# Designing a minibinder against a DUF503 domain-containing protein

The target, a DUF503 domain-containing protein from Zooshikella: MHIRLIIFSLQLPGCRSLKEKRQRMAGFKDKFGRLSNVAVTESDYHNSHDLAEWNAVIISKDKQTIERITSQIESGLTSMDVVITEVKSEWI

The starting design, a helical minibinder of 94 residues: MVEELKKLLEKLAKVKKKYGMDVDIKDVDEELIGKDPIKAVNAMLKVVAEMLIQYLMKHKGKKAEEMKKELKEILEDIFDLAEAMKKEAKKKNQ

Computed backbone of the complex, before any changes:
Amino acid sequence: MHIRLIIFSLQLPGCRSLKEKRQRMAGFKDKFGRLSNVAVTESDYHNSHDLAEWNAVIISKDKQTIERITSQIESGLTSMDVVITEVKSEWI
Amino acid sequence: MVEELKKLLEKLAKVKKKYGMDVDIKDVDEELIGKDPIKAVNAMLKVVAEMLIQYLMKHKGKKAEEMKKELKEILEDIFDLAEAMKKEAKKKNQ
Repeated sequence: MHIRLIIFSLQLPGCRSLKEKRQRMAGFKDKFGRLSNVAVTESDYHNSHDLAEWNAVIISKDKQTIERITSQIESGLTSMDVVITEVKSEWI
Repeated sequence: MVEELKKLLEKLAKVKKKYGMDVDIKDVDEELIGKDPIKAVNAMLKVVAEMLIQYLMKHKGKKAEEMKKELKEILEDIFDLAEAMKKEAKKKNQ
């Protein structure tokens, strides 16, 4: 059983309010938070309208599945006009 | 399945208390377990993930490693139960 923790540091260009930030990030949480082996949570910058820190925990018996899901999350963020400024990961 | 989920919920509550965690587990209770055990499993996975993130990011050292081992065991048990539930559902649809 493999467990990966990923920390995404994000910028939301053009976002001017916390309400707008929550609306933009809701699609991310809905898309990836529905997976039975993925949990996503906001961990920092809760009071910032244009910065965010989101974490993902992915569990699978297969590391290649975890790597594929990681790539899907990164592509999903980029497609939402969210800029990934840093990615940190750890195998647990 | 229901009894195993109730035991796992009890383990989560004990870990929360033991390590003084500030994680909301109110979305998972015995009513949800009885009514929709698959939804309860998914909610429990998210609670454990949130606990892991909170402690690994803020705490280092021996105490954090002990908590990590306990949460990893619970997470693996929840995941295994979720897989067993999917396998049971597929058998009934065949």

The site on the target is mostly β-strand: Ile3, Leu5, Ile7, Val38 to Thr41, Asn55 to Val57, Ile59 and Glu90. Around these lie Gly33, in a helix, and the loop residues Met1, Arg34 to Asn37 and Ile92.

All structures and binding effects here are computed, and none has been measured. Each round mutates the best design so far, called the parent sequence. We begin with a design that the model cannot place reliably on the target.

## L45F/M57P

If we swap in L45F/M57P, both in helix 3, does the binder hold onto the target any differently? Yes, it is predicted to hold on far better. A defined complex emerges, with the binder's Phe45 resting against the target's Asn37, Val38, Ala39 and Ile59. The ring plausibly covers this patch better than leucine can. The binder's Pro57 has no consistent partner, but proline may reshape the helix, so neither mutation can take sole credit. Both enter the parent sequence.

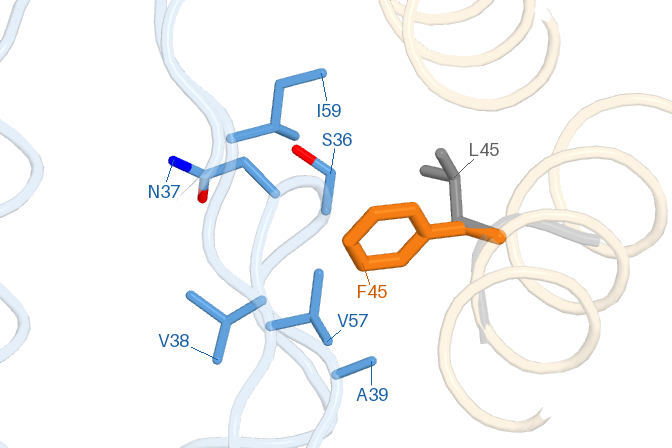
L45F beside the target's Asn37, Val38, Ala39 and Ile59, with the old side chain gray, the new one orange and target residues blue. Each close-up shows one of several predicted models, with close polar atoms joined by dashes; the text counts only contacts that most of the models share.

## F45Y/E76R

What does F45Y/E76R do to the interaction with the target? It loosens it, according to the prediction. The binder's Tyr45 keeps the target's Asn37 and Ile59 and picks up Ser36, but leaves Val38 and Ala39. In helix 4, the binder's Arg76 touches the target's Met1, as glutamate did. The added hydroxyl may sit poorly in a partly nonpolar patch, though the charge reversal could also contribute. The parent sequence stands.

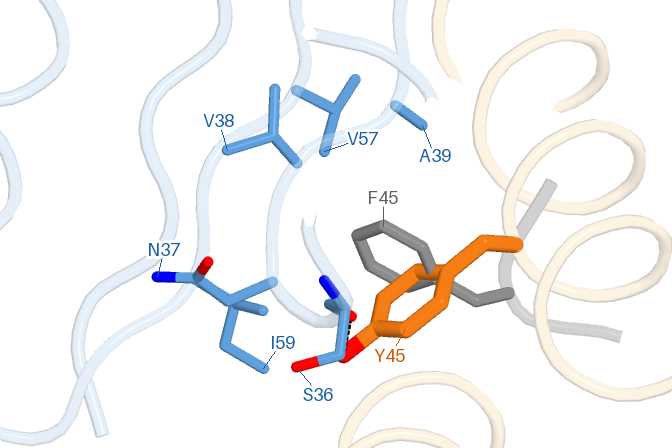
F45Y beside the target's Ser36 to Ala39 and Ile59.

## A49L

Is binding to the target preserved with A49L, in helix 3? No, predicted binding is reduced. The binder's Ala49 touches only the target's Val57, whereas leucine also reaches Ala39, Val40 and Thr41. Meanwhile the binder's Ile53, a turn along the helix, loses Val57. The two bulky side chains may be competing for space. We keep alanine.

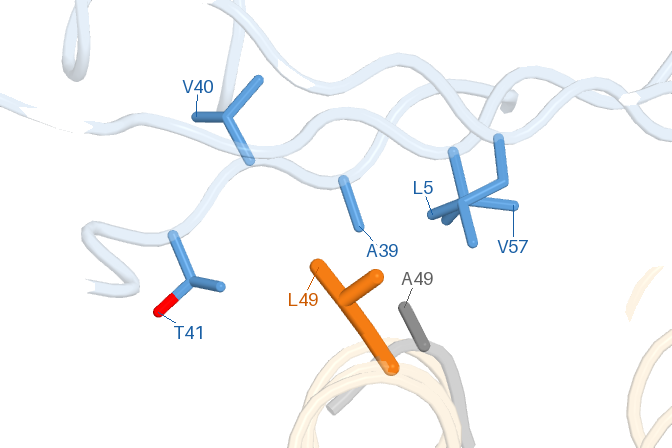
A49L beside the target's Ala39, Val40, Thr41 and Val57.

## F45W/K68N

Is F45W/K68N predicted to bind less well than the parent sequence? Yes, far weaker binding is predicted, and the binder can no longer be placed reliably. Tryptophan may be too large for the patch that the binder's Phe45 occupies. In helix 4, the binder's Lys68 forms a salt bridge with the target's Glu90 and lies against Ile92, and asparagine has neither its charge nor its reach. Either mutation could be responsible, and both are dropped.

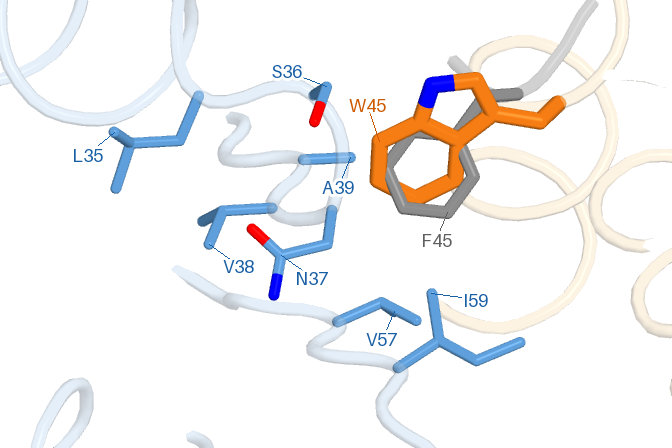
F45W beside the target's Leu35 to Ala39, Val57 and Ile59.

## L52M

Does swapping in L52M, in helix 3, change the binder's hold? Yes, the modelled hold is better. The binder's Leu52 leans on the target's Ile92, whereas methionine meets Ile3 and Val57 on the strands. Its flexible, unbranched chain probably fits between these branched residues more easily. The binder's Pro57 also gains the target's Leu5 and Ile7, and the binder's Leu75 gains Ile59. Met52 is carried forward.

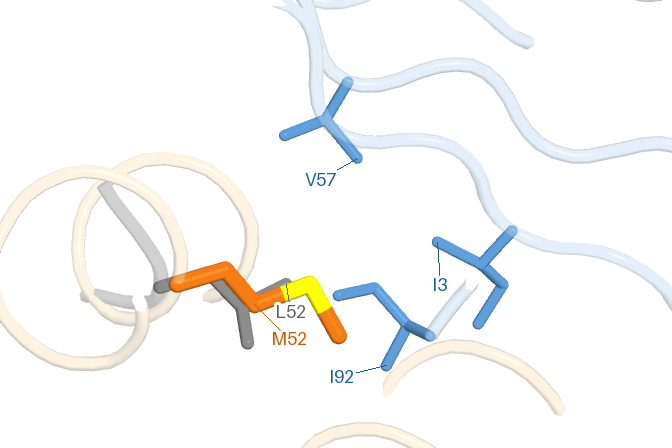
L52M beside the target's Ile3, Val57 and Ile92.

## I53V/F79M

What happens to the interaction with I53V/F79M? It is predicted to tighten. In helix 3, the binder's Val53 keeps isoleucine's target partners, Thr41, Asn55 and Val57, and adds Ala39, Val40 and Ala56. In helix 4, the binder's Met79 keeps the target's Met1 but trades Asn37 and Ile59 for Lys61.

The binder's Glu50 and Gln54 now reach the target's Ala39 and Thr41, respectively, while its Phe45 leaves Val38 and Ala39 and its Ala49 eases off Val57. The smaller valine may let helix 3 settle closer to the strands, though the two mutations' effects cannot be separated. Both are kept.

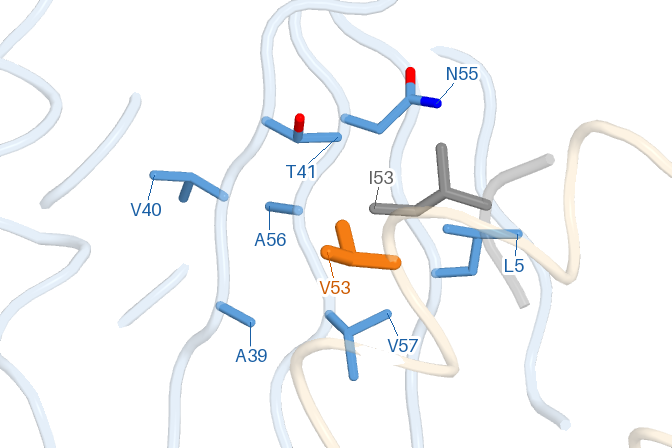
I53V beside the target's Ala39 to Thr41 and Asn55 to Val57.

## K46G/K72V

Does binding survive intact in K46G/K72V? No, it is predicted to fall sharply. In helix 3, the binder's Lys46 hydrogen-bonds to the backbone of the target's Gly33, Leu35 and Val38, and glycine offers nothing in its place. In helix 4, the binder's Lys72 lies along the target's Ile3 and Ile92 and bonds to the Ile92 backbone, whereas valine only grazes them. The binder's Glu50 also loses Ala39. A lysine amine suits exposed backbone oxygens, so either removal could be costly. Both lysines stay.

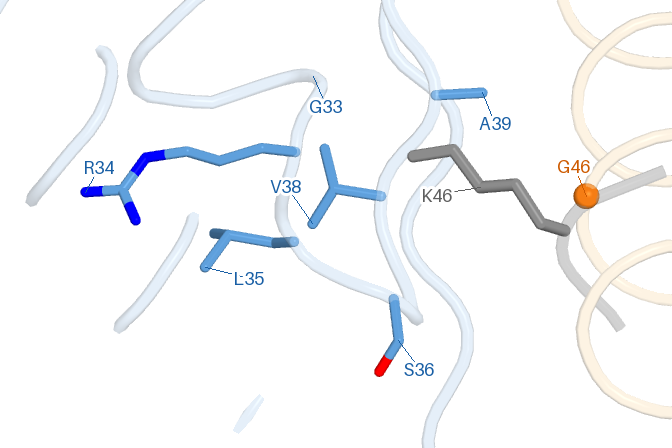
K46G beside the target's Gly33 to Ser36, Val38 and Ala39.

## V53I/P57F

Is V53I/P57F expected to bind less well than the parent sequence? Yes, much weaker binding is expected. The binder's Ile53 gives up the target's Ala39, Val40 and Ala56, and its Glu50 and Gln54 lose their partners. Its Phe45 and Ala49 regain their earlier ones, so helix 3 seems to return to its old seating. The binder's Phe57 touches the target's Ile7 as well as proline's partner Leu5, but may lose a helix shape that proline supplies. Neither mutation is kept.

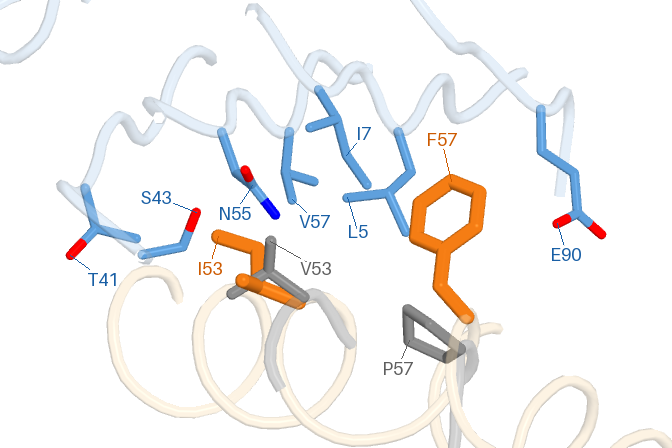
V53I/P57F, with the old binder laid onto the new pose, near the target's Leu5, Ile7, Thr41, Asn55 and Val57.

## K46Y/M52V

If we put in K46Y/M52V, does the binder hold on differently? Yes, it loses much of its predicted hold, and its position shifts. The binder's Tyr46 bonds to the backbone of the target's Gly33 and Val40 and touches Ala39 and Thr41, but abandons Leu35 and Val38. The binder's Val52 misses the target's Ile3 and Val57, only brushing Leu5 and Ile92, and its Val53 loses Ala39 and Val40. Valine is probably too short, and tyrosine may be a poor substitute for the amine. The parent sequence is unchanged.

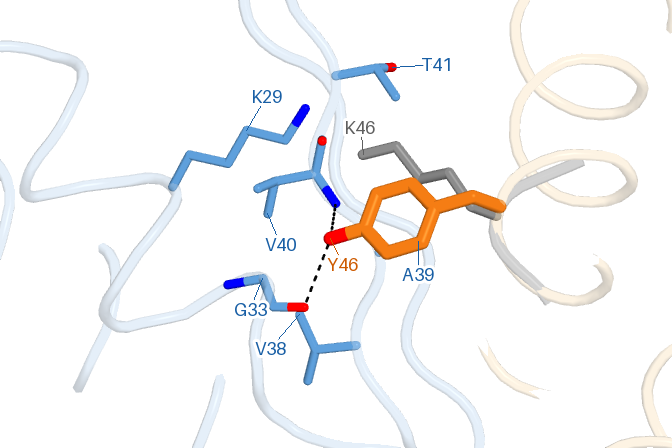
K46Y, with the old binder laid onto the new pose, near the target's Gly33 and Val38 to Thr41.

## A49L in the Met52/Val53/Met79 background

What does A49L do to the interaction in this parent sequence? It tightens the predicted interaction. The binder's Ala49 only skims the target's Ala39, Val57 and Ile59, whereas leucine settles against Asn37, Val38 and Ile59, a different patch from last time. There are losses too: the binder's Phe45 leaves Asn37, its Glu50 leaves Ala39 and its Lys72 leaves Ile3.

The same mutation has now given opposite results, so the intervening changes at binder positions 52, 53 and 79 probably make room for it. Leu49 is carried forward.

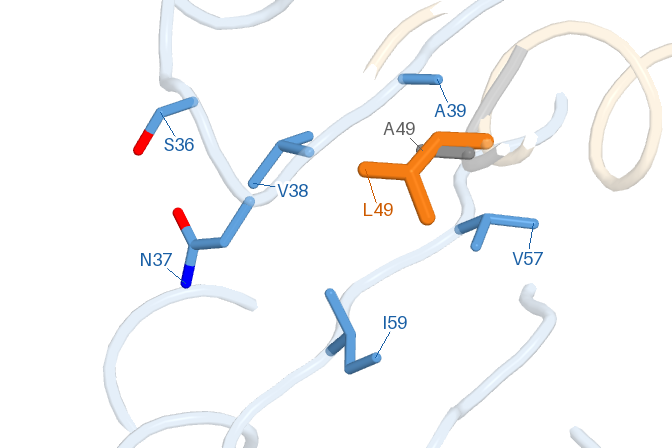
A49L beside the target's Asn37, Val38, Ala39, Val57 and Ile59.

## I33K/V41A

Is binding preserved with I33K/V41A? Yes, it is essentially preserved in the model. Binder positions 33, in helix 2, and 41, in helix 3, make no lasting contact with the target before or after, which probably explains the tolerance. With nothing gained, the parent sequence stays.

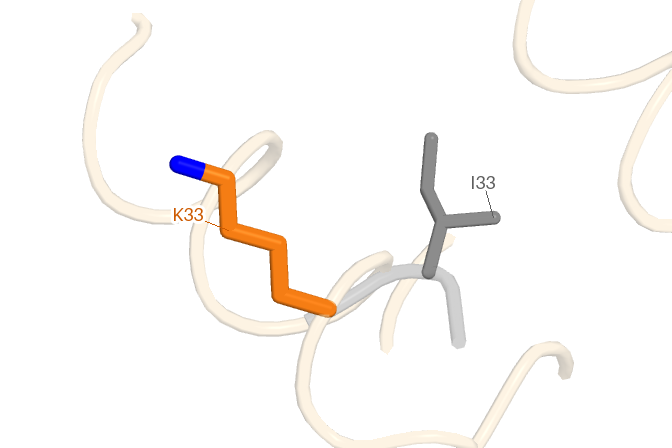
I33K, with the old binder laid onto the new pose and no target residue near enough to draw.

## M85I

Is weaker binding predicted for M85I? No, comparable binding is predicted. At this position in the binder's helix 4, one hydrophobic side chain replaces another and neither engages the target. We keep methionine.

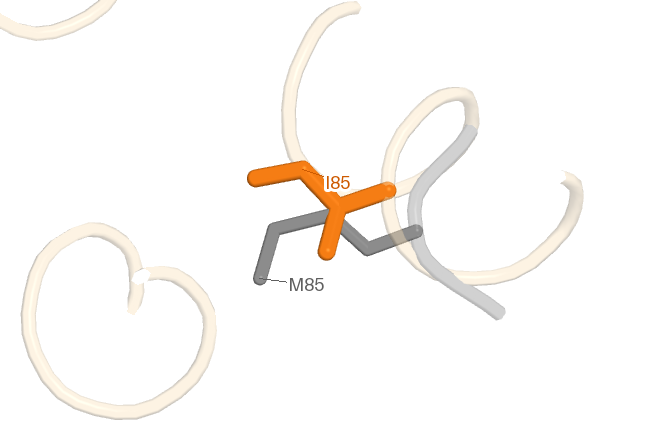
M85I, with no target residue near enough to draw.

## K46Y/M79Y

Does swapping in K46Y/M79Y alter the hold on the target? Yes, the predicted hold is far weaker. The binder's Tyr46 touches the target's Lys29, Ala39 and Val40 and bonds to the Val40 backbone, but lysine's bonds to Gly33, Leu35 and Val38 are gone. The binder's Met79 by now lies against the target's Met1 and Ile59, and tyrosine keeps both and adds Ser60. The binder's Leu75 gains Ile3, but its Leu49 loses Val38 and Ile59.

Every variant lacking Lys46 has fared badly, which suggests it matters, although each carries a second mutation. This pair is dropped.

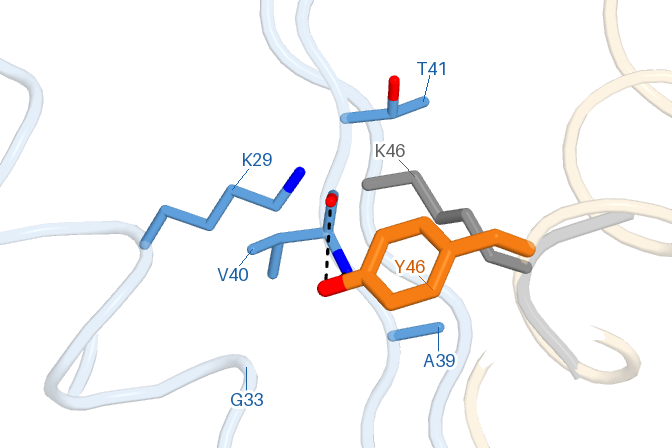
K46Y, with the old binder laid onto the new pose, near the target's Lys29, Gly33 and Ala39 to Thr41.

## P57E

What does P57E do to the interaction? It loosens it greatly, by prediction. The binder's Pro57 rests on the target's Leu5, while glutamate touches Ile7 instead. A carboxylate is poorly suited to these nonpolar residues and may be repelled by the target's nearby Glu90. Since the variant with nonpolar Phe57 also fares badly, proline's backbone shape may matter too. Pro57 stays.

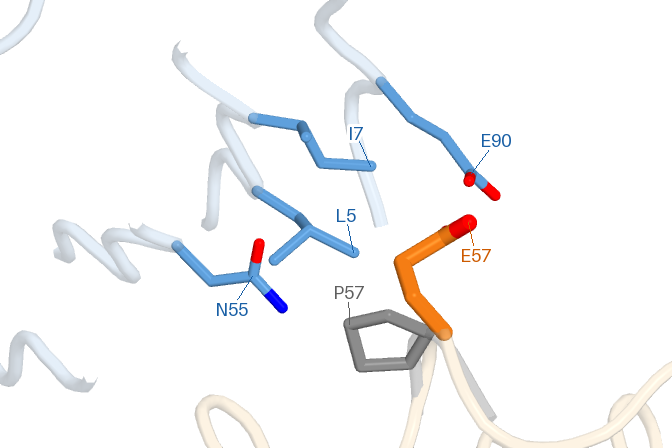
P57E beside the target's Leu5, Ile7, Asn55 and Glu90.

## D80E

Is binding maintained with D80E, in helix 4? Yes, predicted binding is about the same. Binder position 80 keeps its charge and stays clear of the target. The binder's Leu75 gains the target's Ile3, with no evident benefit. The parent sequence stands.

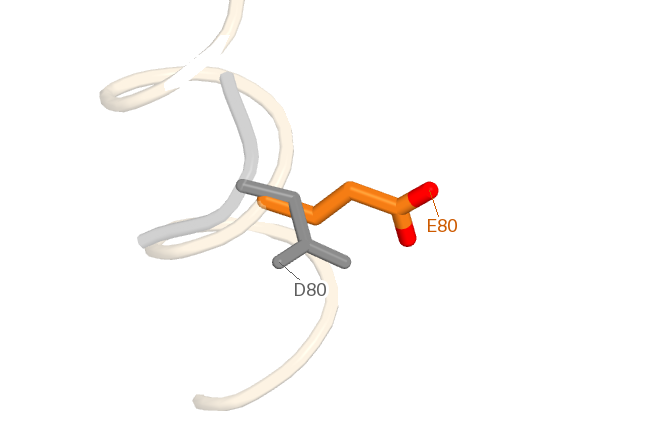
D80E, with no target residue near enough to draw.

## D22K/K90E

Is D22K/K90E expected to bind less well than the parent sequence? No, similar binding is expected. Both mutations reverse a charge on the binder, at position 22 in a loop and position 90 in helix 4, but neither position engages the target. They are not carried forward.

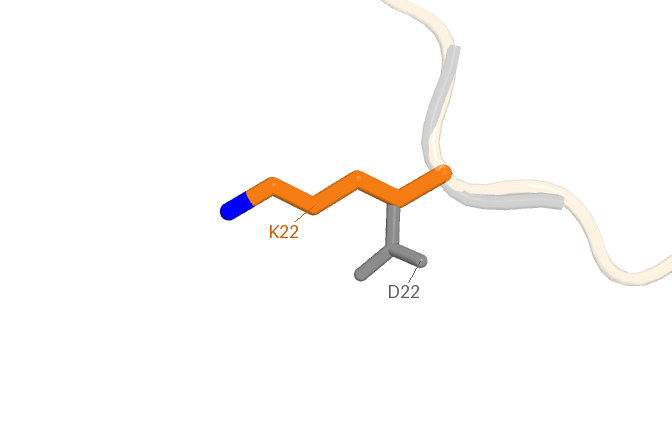
D22K, with no target residue near enough to draw.

## Q54H/L56Y

If we swap in Q54H/L56Y, both in helix 3, does the hold change? Yes, the modelled hold is much weaker. The binder's His54 keeps glutamine's contact with the target's Thr41 and adds a hydrogen bond to it. The binder's Tyr56 presses on the target's Leu5 and Ile92, which leucine only brushes. Yet the salt bridge from the binder's Lys68 to the target's Glu90 disappears. The tyrosine may crowd it out, though neither mutation is tested alone. Both are dropped.

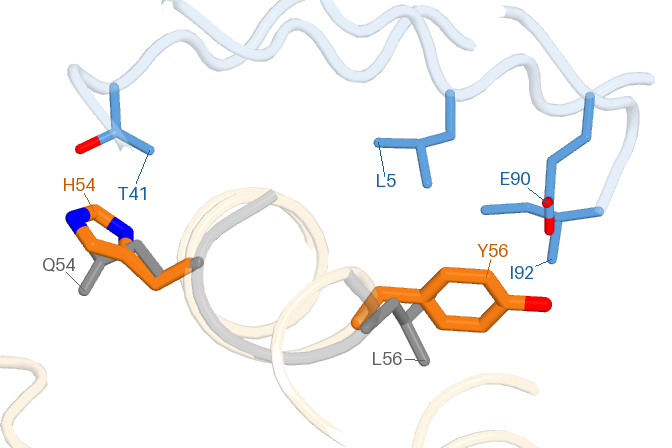
Q54H/L56Y beside the target's Leu5, Thr41, Glu90 and Ile92.

## The resulting design

The best design overall carries L45F/A49L/L52M/I53V/M57P/F79M. It has a confidently modelled interface and is predicted to bind far better than the starting design.

Its sequence: MVEELKKLLEKLAKVKKKYGMDVDIKDVDEELIGKDPIKAVNAMFKVVLEMMVQYLPKHKGKKAEEMKKELKEILEDIMDLAEAMKKEAKKKNQ

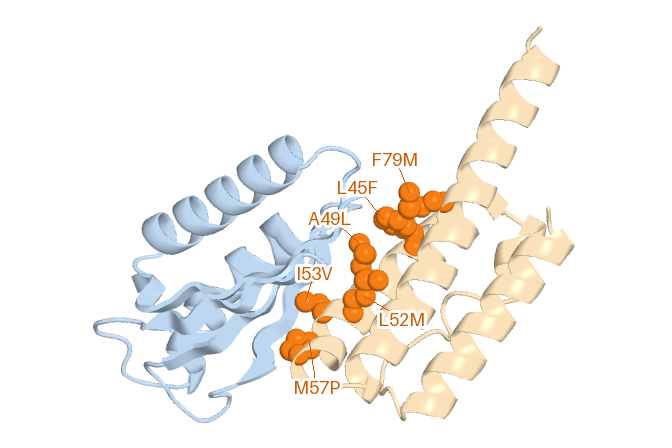
The whole final complex, with the target pale blue, the binder pale orange and side chains that differ from the start as orange spheres.

## What does this target want from a binder?

The predictions favor a row of well-sized nonpolar side chains along helix 3, laid across the target's strands. The binder's Phe45 meets the target's Ile59, and its Leu49 covers Asn37, Val38 and Ile59, though leucine helps only once other interface positions have changed. A flexible Met52 reaches the target's Ile3 and Val57, a small Val53 nestles against Ala39 to Thr41 and Asn55 to Val57, and Pro57 rests on Leu5. The binder's Gln54 adds a contact with Thr41, while from helix 4 its Leu75 meets Ile59 and its Met79 meets Met1 and Ile59.

Around this core, the predictions favor the binder's long, positively charged lysines: Lys46 for the backbone of the target's Gly33, Leu35 and Val38, Lys68 for Glu90, and Lys72 for the backbone of Ile92.

They disfavor glutamate at binder position 57. On the evidence of paired mutations, they also argue against replacing those lysines, shortening position 52, enlarging position 53, or putting tyrosine or tryptophan at 45, tyrosine at 56 or 79, or phenylalanine at 57. The mutations tried away from the interface make little predicted difference, and extra contacts bring no predicted gain in several variants that disturb the ones already there.